A minibinder against a putative restriction endonuclease domain

The target was a bacterial protein annotated as containing a putative restriction endonuclease domain, modelled with this sequence: MRWSEVLQDKSLRELPYKIELNEYGKIVMTPASNRHGYLQSKISYMLRQNVPDGEVISECAIDTEKGVKVADVAWCSDKFMTAHGFETPYSEAPEVCVEILSPSNSHQEMKDKMALYFQRGAKEVWLVSERGEVRYFDSQGERERSLLDFRIIL

The starting design was a minibinder of 64 residues: VKRDDTYIVKPTREERDELRERFLAFVKEHNIRAPRFEDVEEDGRYTLYFENIPLEDLVEILRR

The two are predicted to dock like this:
Amino acid sequence: MRWSEVLQDKSLRELPYKIELNEYGKIVMTPASNRHGYLQSKISYMLRQNVPDGEVISECAIDTEKGVKVADVAWCSDKFMTAHGFETPYSEAPEVCVEILSPSNSHQEMKDKMALYFQRGAKEVWLVSERGEVRYFDSQGERERSLLDFRIIL
Amino acid sequence: VKRDDTYIVKPTREERDELRERFLAFVKEHNIRAPRFEDVEEDGRYTLYFENIPLEDLVEILRR
């Protein structure tokens, strides 16, 4: 299945599930809790309030080596926006991709997903626990601070 | 072009038990021909594979 077909199916999009595509083009559905939605909304708001440049996108679709993955929140530089606009899915990852951890996801699944974003050009990935703990990663490992010069407190 | 007839759902444990029951009841009630359902558990995490079922029917099972 192609991402455009997923977007056109209203009944599929109304389900309380986050939808991605795997490397075989199969639909993968993961539950979307109100806690997850709360954190996603709060992170998006705080980025827009505290980072003066760029744009913030919620549920940002990125075409990766292993299918179409959806970052819960993405920060896109002005340069990224000029180059890619609102292309859906993006062929490159925004500079900062945020993933909110779910009980359904293994540690290895999240490591694999971060690697896919880095392979697509992301500079930083945030892993956010359901309790609101934020960890920052670049392609070399975990970092104490975000490149956005802003410490989010959830 | 036909839709893919393999759908993957990664539910919680509670959702998995409920979805399995709803799937079986739906298949029986609607005489769905030759459906396949596979339930894989690994490290307390569940992956459900639904095959040979129209997407419309799966959406109805997953709704709620």
């Amino acid at each position: 299945m192609r991402w455009s077909e997923v977007l056109q199916d209203k009944s599929l999009r109304e389900l309380p599930y986050k939808i991605e595509l795997n490397e075989y083009g199969k639909i993968v559905m993961t539950p979307a809790s109100n806690r997850h939605g709360y954190l996603q909304s709060k992170i998006s708001y705080m980025l827009r309030q505290n980072v003066p440049d760029g744009e913030v996108i919620s549920e940002c679709a990125i075409d990766t080596e292993k299918g179409v993955k959806v970052a819960d929140v993405a920060w896109c530089s002005d340069k990224f926006m000029t180059a890619h606009g609102f292309e859906t899915p993006y062929s490159e990852a925004p500079e900062v991709c945020v993933e909110i951890l779910s009980p359904s996801n293994s540690h290895q699944e999240m490591k694999d997903k971060m690697a896919l974003y880095f392979q697509r050009g992301a500079k930083e990935v945030w892993l956010v626990s359901e309790r609101g703990e934020v960890r920052y990663f670049d392609s070399q490992g975990e970092r104490e601070r975000s490149l956005l010069d802003f410490r989010i407190i959830l | 072009v036909k839709r893919d007839d393999t759908y993957i759902v990664k539910p919680t444990r509670e959702e998995r038990d409920e979805l399995r029951e709803r799937f079986l009841a739906f298949v029986k009630e609607h005489n769905i021909r030759a459906p396949r359902f596979e339930d894989v558990e690994e490290d307390g995490r569940y992956t459900l594979y639904f095959e040979n079922i129209p997407l419309e029917d799966l959406v109805e099972i997953l709704r709620r």

The site centered on a target strand running from Lys26 to Pro31. The binder's first strand lay alongside it, with binder Ile8 and Lys10 making backbone hydrogen bonds to target Ile27 and Met29. On one side, the binder's second helix covered a largely hydrophobic patch formed by target Leu12, Leu15, Tyr17 and Met29. On the other, binder Lys10 and Arg45 reached a more polar region comprising the target's Pro103 to Ser106 loop and Glu109.

All structures and binding effects described here came from calculation rather than experiment. Each round mutated the best design so far and was compared with it.

Round 1 introduced L62K, and predicted binding became far weaker. Leu62, in the binder's second helix, had rested against target Leu15, Tyr17 and Met29, whereas the lysine variant could not be placed reliably on the target. Burying a charge in such a patch would strip it of water without supplying a partner, a likely reason for the loss.

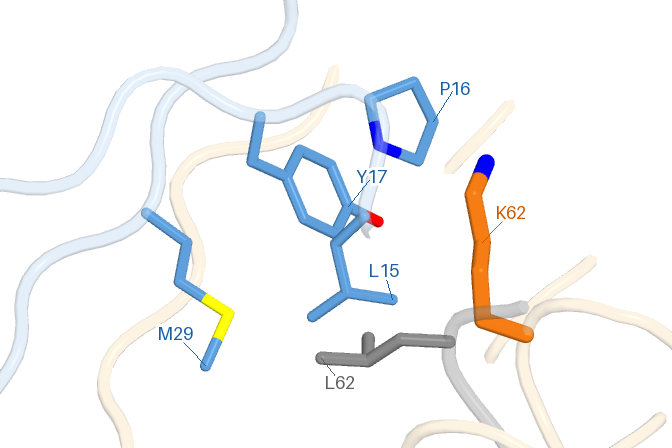
L62K beside target Leu15, Tyr17 and Met29, with the old side chain gray, the new one orange and target residues blue. Throughout, dashed lines are the polar contacts of just the one model drawn; the discussion ignores those that don't recur across predictions.

Round 2 combined Y7R and K10R and ranked far worse. Binder Tyr7 had lain against target Ile27, which the arginine only grazed. Arg10 kept the backbone bond to target Met29 and the salt bridge to Glu109, but lost the contact with Val28 and the hydrogen bond to Ser104. Either mutation could have been responsible, and new contacts from the second helix to target Leu12 and Ile27 did not compensate.

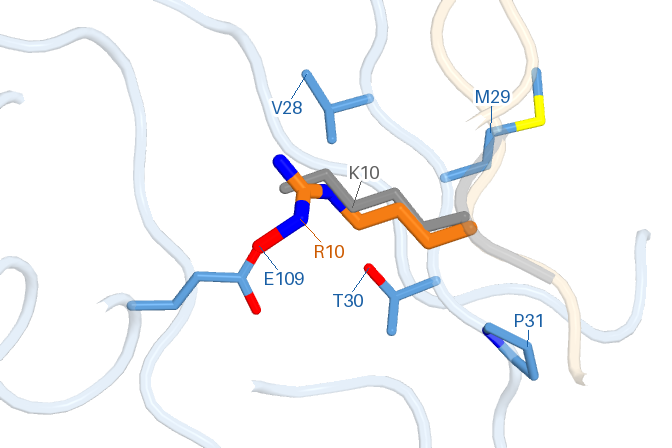
K10R with target Val28, Met29, Thr30 and Glu109.

In round 3, R3K left predicted binding about the same. Arg3, in a loop near the binder's amino terminus, had touched target Met1 and paired with Asp9, while lysine found no lasting partner. The salt bridge from binder Arg63 to target Glu14 also disappeared. These peripheral charge pairs apparently contributed little, as is common where water competes for them.

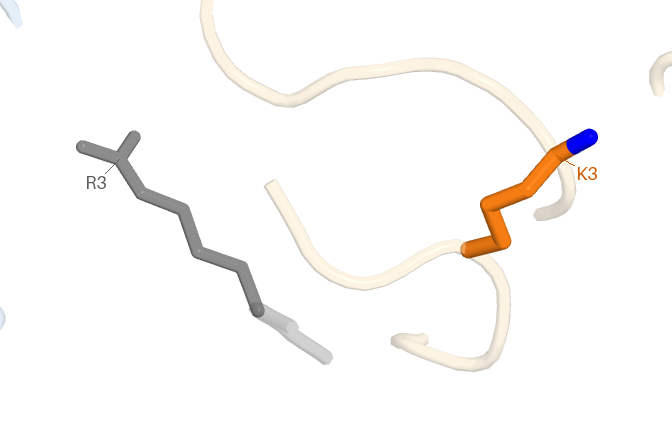
R3K, with the old binder overlaid on the new pose and no target residue near enough to draw.

With V9L and K10M in round 4, predicted binding was weaker. Binder Leu9 met target Tyr17 and Met29 just as valine had. Met10 kept the backbone bond to target Met29 and touched Thr30, but gave up lysine's contacts with Val28, Ser104 and Glu109. Those losses or a poorer fit of the larger leucine could account for the result.

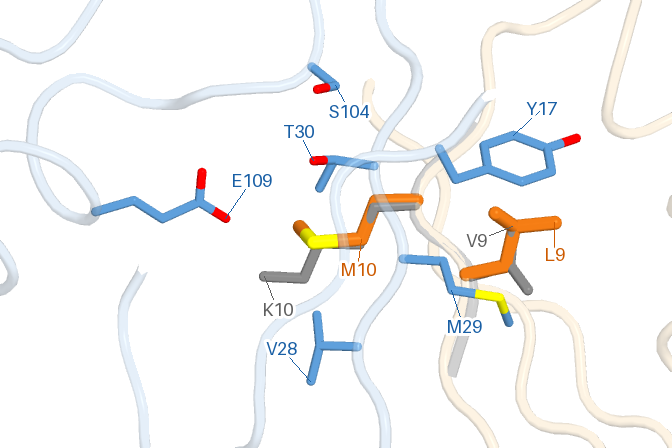
V9L and K10M among target Tyr17, Val28, Met29, Thr30 and Glu109.

Round 5 tested L62R, which ranked far worse. As with lysine, the leucine's fit against target Leu15, Tyr17 and Met29 gave way to an uncertain binding arrangement. Two positive side chains had now behaved alike, suggesting that this position needed to be nonpolar.

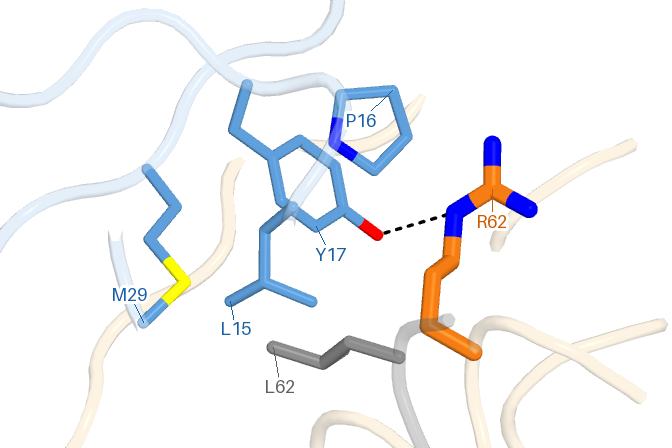
L62R beside target Leu15, Tyr17 and Met29.

D4L and I8W together made predicted binding far weaker in round 6. Binder position 4 had no persistent hold on the target as either residue. Trp8 preserved isoleucine's backbone bonds to target Ile27 and Met29 and its contact with Val28, and the only loss was binder Arg63's seemingly dispensable salt bridge. The contacts did not explain so large a drop.

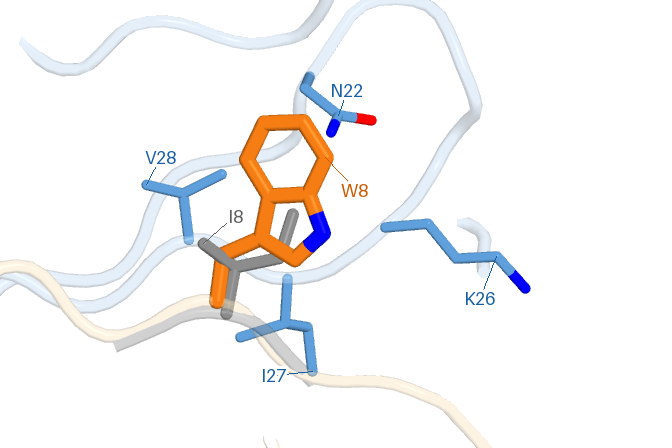
I8W near target Asn22, Lys26, Ile27 and Val28.

Round 7 paired Y7F with P11A, and the design ranked better. Binder Phe7 lay against target Ile27 as tyrosine had, without a hydroxyl to accommodate. Pro11 had brushed target Pro31 and Ser104, and alanine brushed only Ser104. Neighboring binder Thr12 now reached target Pro103 and Ser104, although Val9 left target Tyr17 and Arg63 lost its salt bridge. Removing proline may have freed the strand's end to settle against the target loop, but the two effects were not separated. Both mutations were carried forward.

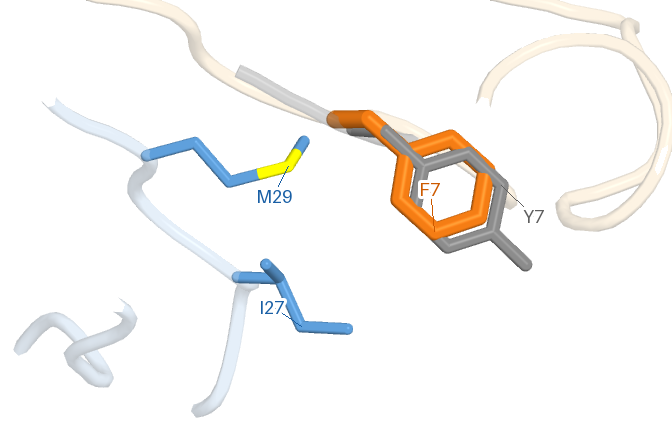
Y7F beside target Ile27 and Met29.

A11V, in round 8, produced no appreciable change in predicted binding. Where alanine had skimmed target Ser104, valine made a firm contact with Pro31. Binder Lys10 regained its hydrogen bond to target Ser104 while losing a contact with Thr30, so the exchanges may have balanced out. Alanine stayed.

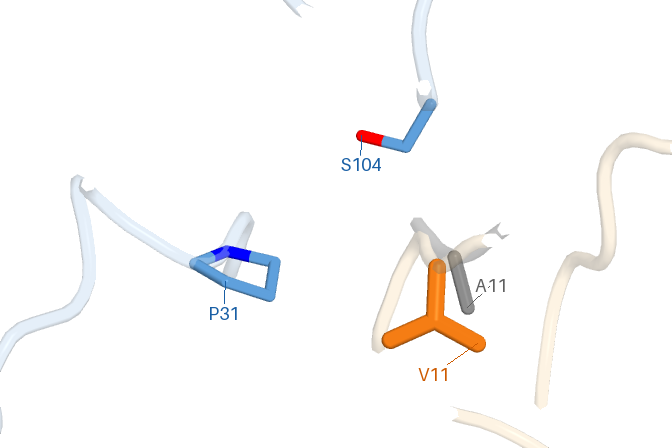
A11V with target Pro31 and Ser104.

Round 9 brought A11Y and V59I, and the result ranked far worse. Binder Tyr11 reached target Pro31 and Tyr17, forming a hydrogen bond with the latter. In the second helix, Ile59 added target Leu12 to valine's contacts with Ser11 and Leu15, while binder Lys10 lost Thr30. The interface looked richer, so the contacts offered little explanation, though either larger side chain might have strained the fit.

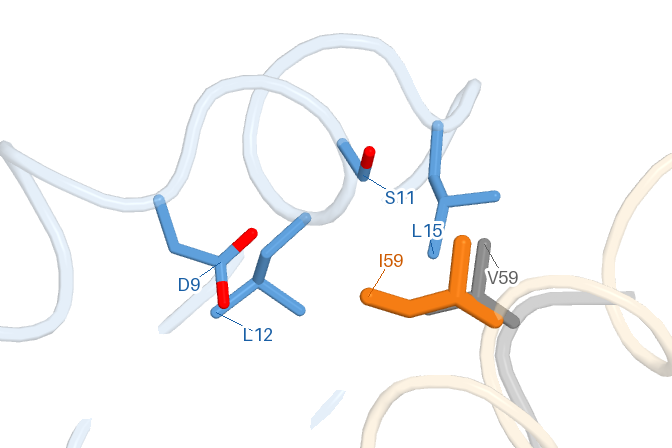
V59I among target Asp9, Ser11, Leu12 and Leu15.

After K2P in round 10, the ranking was essentially unchanged. Binder Lys2 had made no consistent contact, whereas proline sat against target Tyr24 and Lys26. Extra contact at the end of the chain seemed to be worth little, and the mutation was not kept.

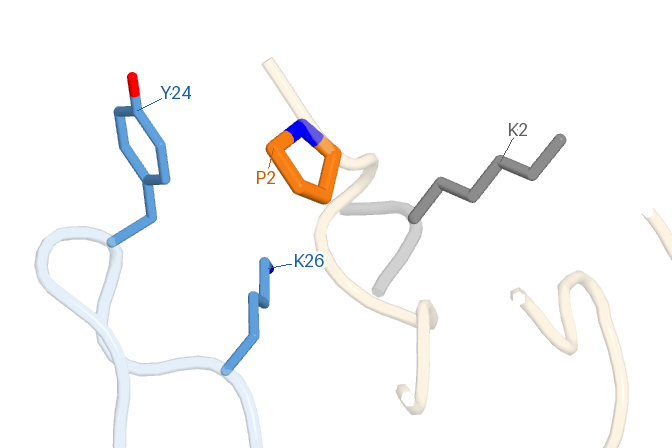
K2P near target Tyr24 and Lys26, with the old binder overlaid on the new pose.

Round 11 placed L55V and L62F in the second helix and weakened predicted binding. Binder Leu55 had covered target Leu12, but the shorter valine merely brushed Asp9. Phe62 retained leucine's partners, target Leu15, Tyr17 and Met29, while binder Val9 lost Met29 and Lys10 lost Thr30. Uncovering Leu12 and crowding the patch with a ring were both plausible causes.

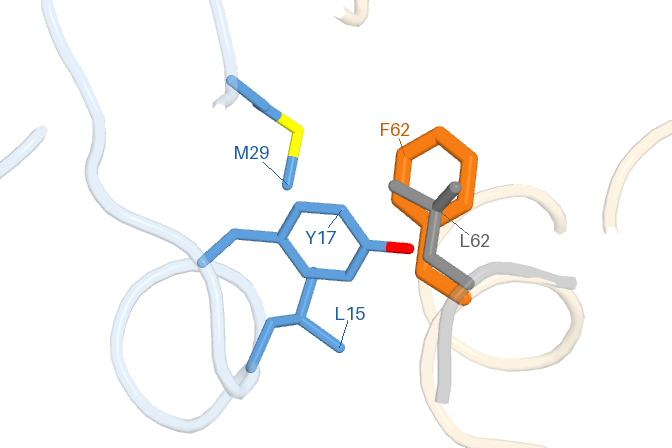
L62F against target Leu15, Tyr17 and Met29.

K10M and R45Y ranked about level with the best design so far in round 12. Binder Met10 lost the salt bridge to target Glu109 but kept the backbone bond to Met29 and lay along Val28, Thr30 and Ser104. Tyr45, on the binder's third strand, still covered target Ser104 to Ser106, without arginine's hydrogen bonds to the backbone of Pro103 and Asn105. Binder Glu15 gained a hydrogen bond to target Ser104 as Thr12 lost touch with it. Neither positive charge appeared indispensable in this combination, perhaps because surface coverage made up the difference. The pair was not adopted.

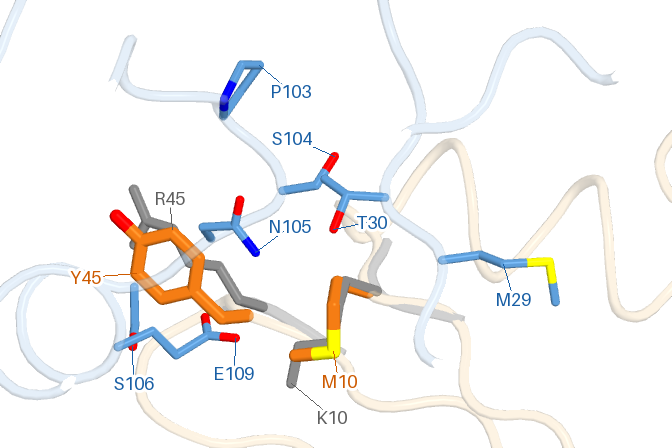
K10M and R45Y with target Met29, Thr30, Glu109 and the Pro103 to Ser106 loop.

In round 13, A11V and T12V gave stronger predicted binding. Binder Val11 again met target Pro31, and Val12 occupied threonine's place against Pro103 and Ser104. Binder Lys10 once more traded Thr30 for the Ser104 hydrogen bond, and Glu15 left Pro31. Since A11V alone had been neutral, the gain pointed to T12V, by itself or in concert with Val11. Valine has threonine's shape with a methyl in place of the hydroxyl, which probably suited the nonpolar ring of Pro103. Both valines entered the best design so far.

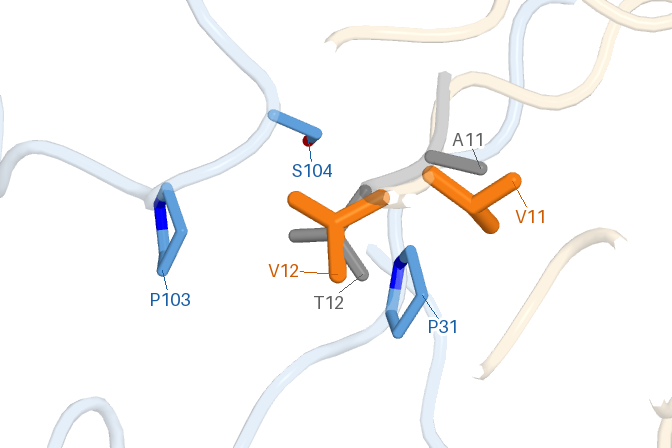
A11V and T12V beside target Pro31, Pro103 and Ser104.

Round 14, with I8Y and R45K, ranked worse. Binder Tyr8 maintained the strand pairing and the contact with target Val28, and added Lys26. Lys45 still bonded to the backbone of target Pro103 and touched Pro103 and Ser104, but no longer reached Asn105 or Ser106. Reduced coverage of the loop may have mattered, as may the replacement of a strand-favoring isoleucine by a bulky ring.

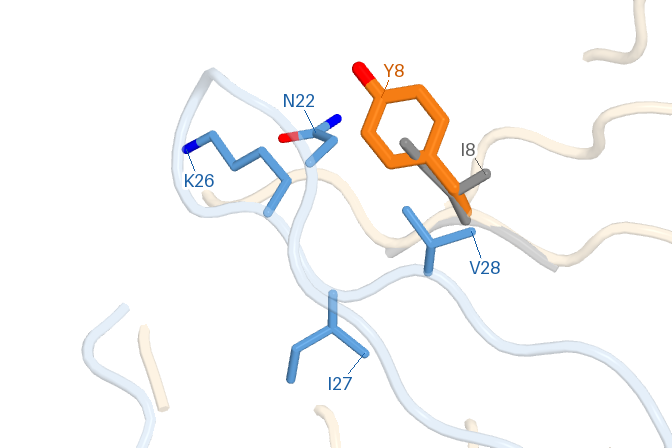
I8Y near target Asn22, Lys26, Ile27 and Val28.

Predicted binding held steady with E38D in round 15. Neither glutamate nor aspartate at this position in the binder's second strand engaged the target, and the charge was conserved. Glutamate was retained.

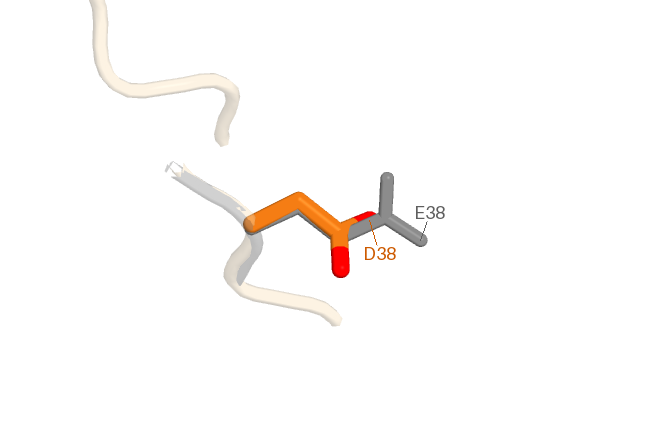
E38D, with no target residue close enough to show.

Round 16 joined K10Q with V11I, and predicted binding came out weaker. Binder Gln10 kept target Val28 and the backbone bond to Met29, but replaced the Glu109 salt bridge and the Ser104 bond with hydrogen bonds to Thr30 and Glu109. Ile11 touched target Pro31 as valine had. Since methionine had been tolerated at position 10 in round 12, lost charge was not a sufficient explanation, and the added bulk at position 11 may have contributed.

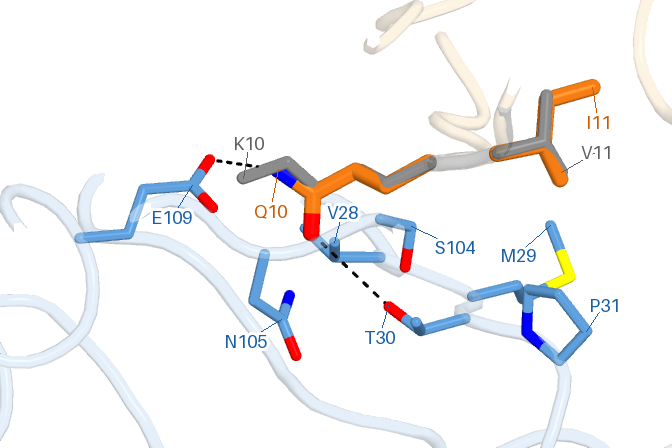
K10Q and V11I with target Val28 to Pro31, Ser104 and Glu109.

Round 17 made the single mutation L58F, which ranked better. Leu58, in the binder's second helix, had scarcely reached target Met29, whereas phenylalanine rested firmly against it. Binder Val9 also regained target Tyr17 and Val59 gained Leu12, while Val1 lost touch with Met1. Aromatic rings associate favorably with methionine, and this one probably filled a gap and tightened the surrounding patch. The mutation was kept.

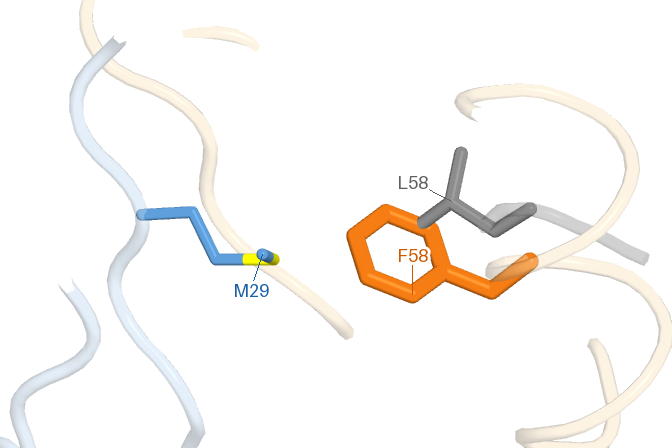
L58F beside target Met29.

In round 18, E21A and F26Y made little difference to predicted binding. Both positions lay in the binder's first helix, and neither engaged the target before or after mutation. The pair was not carried forward.

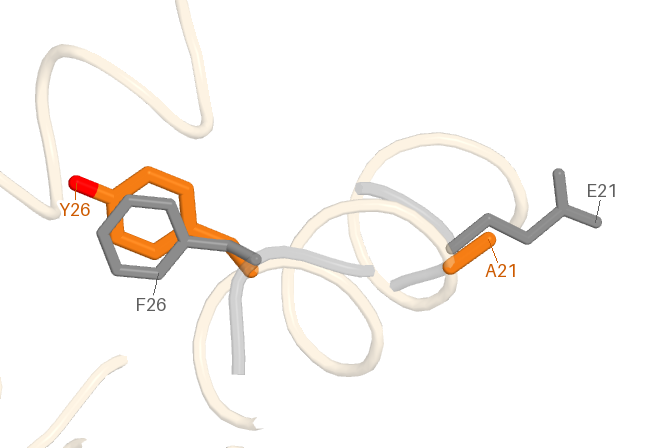
E21A and F26Y, with no target residue within drawing distance.

The best design overall came from round 17 and differed from the start by Y7F, P11V, T12V and L58F. It ranked far better than the starting design and had a confidently predicted interface. Its sequence was: VKRDDTFIVKVVREERDELRERFLAFVKEHNIRAPRFEDVEEDGRYTLYFENIPLEDFVEILRR

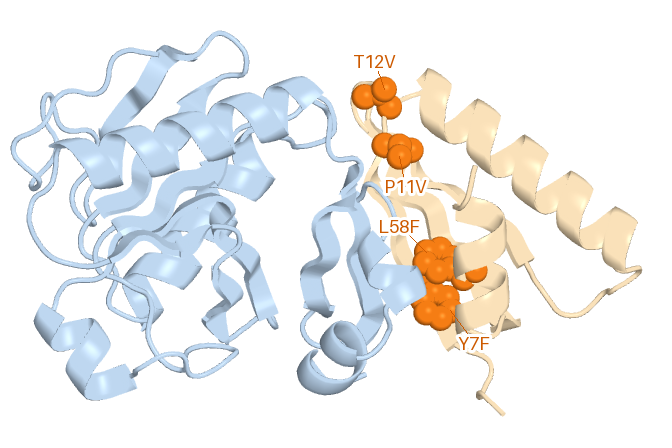
The final complex, with the target pale blue, the binder pale orange and side chains that differ from the start as orange spheres.

The predictions favored a binder strand paired with target Ile27 and Met29 through the backbone of positions 8 and 10. Along it, they favored phenylalanine at 7 against target Ile27, compact branched residues at 8 and 9, and valines at 11 and 12 against target Pro31 and Pro103. Designs with larger residues at 8, 9 or 11 than these all ranked lower, although each carried a second mutation. Binder Lys10 and Arg45 served the target's polar loop and Glu109 well, but methionine and tyrosine together did about as well, suggesting that reach and coverage counted alongside charge.

On the second helix, the predictions favored a close-fitting nonpolar face of Leu55, Phe58, Val59 and Leu62 over target Leu12, Leu15, Tyr17 and Met29. The clearest thing to avoid was a positive charge at binder position 62, while contacts near the chain ends mattered little. Added bulk was most clearly rewarded at position 58, where the original side chain had fallen short of a hydrophobic partner.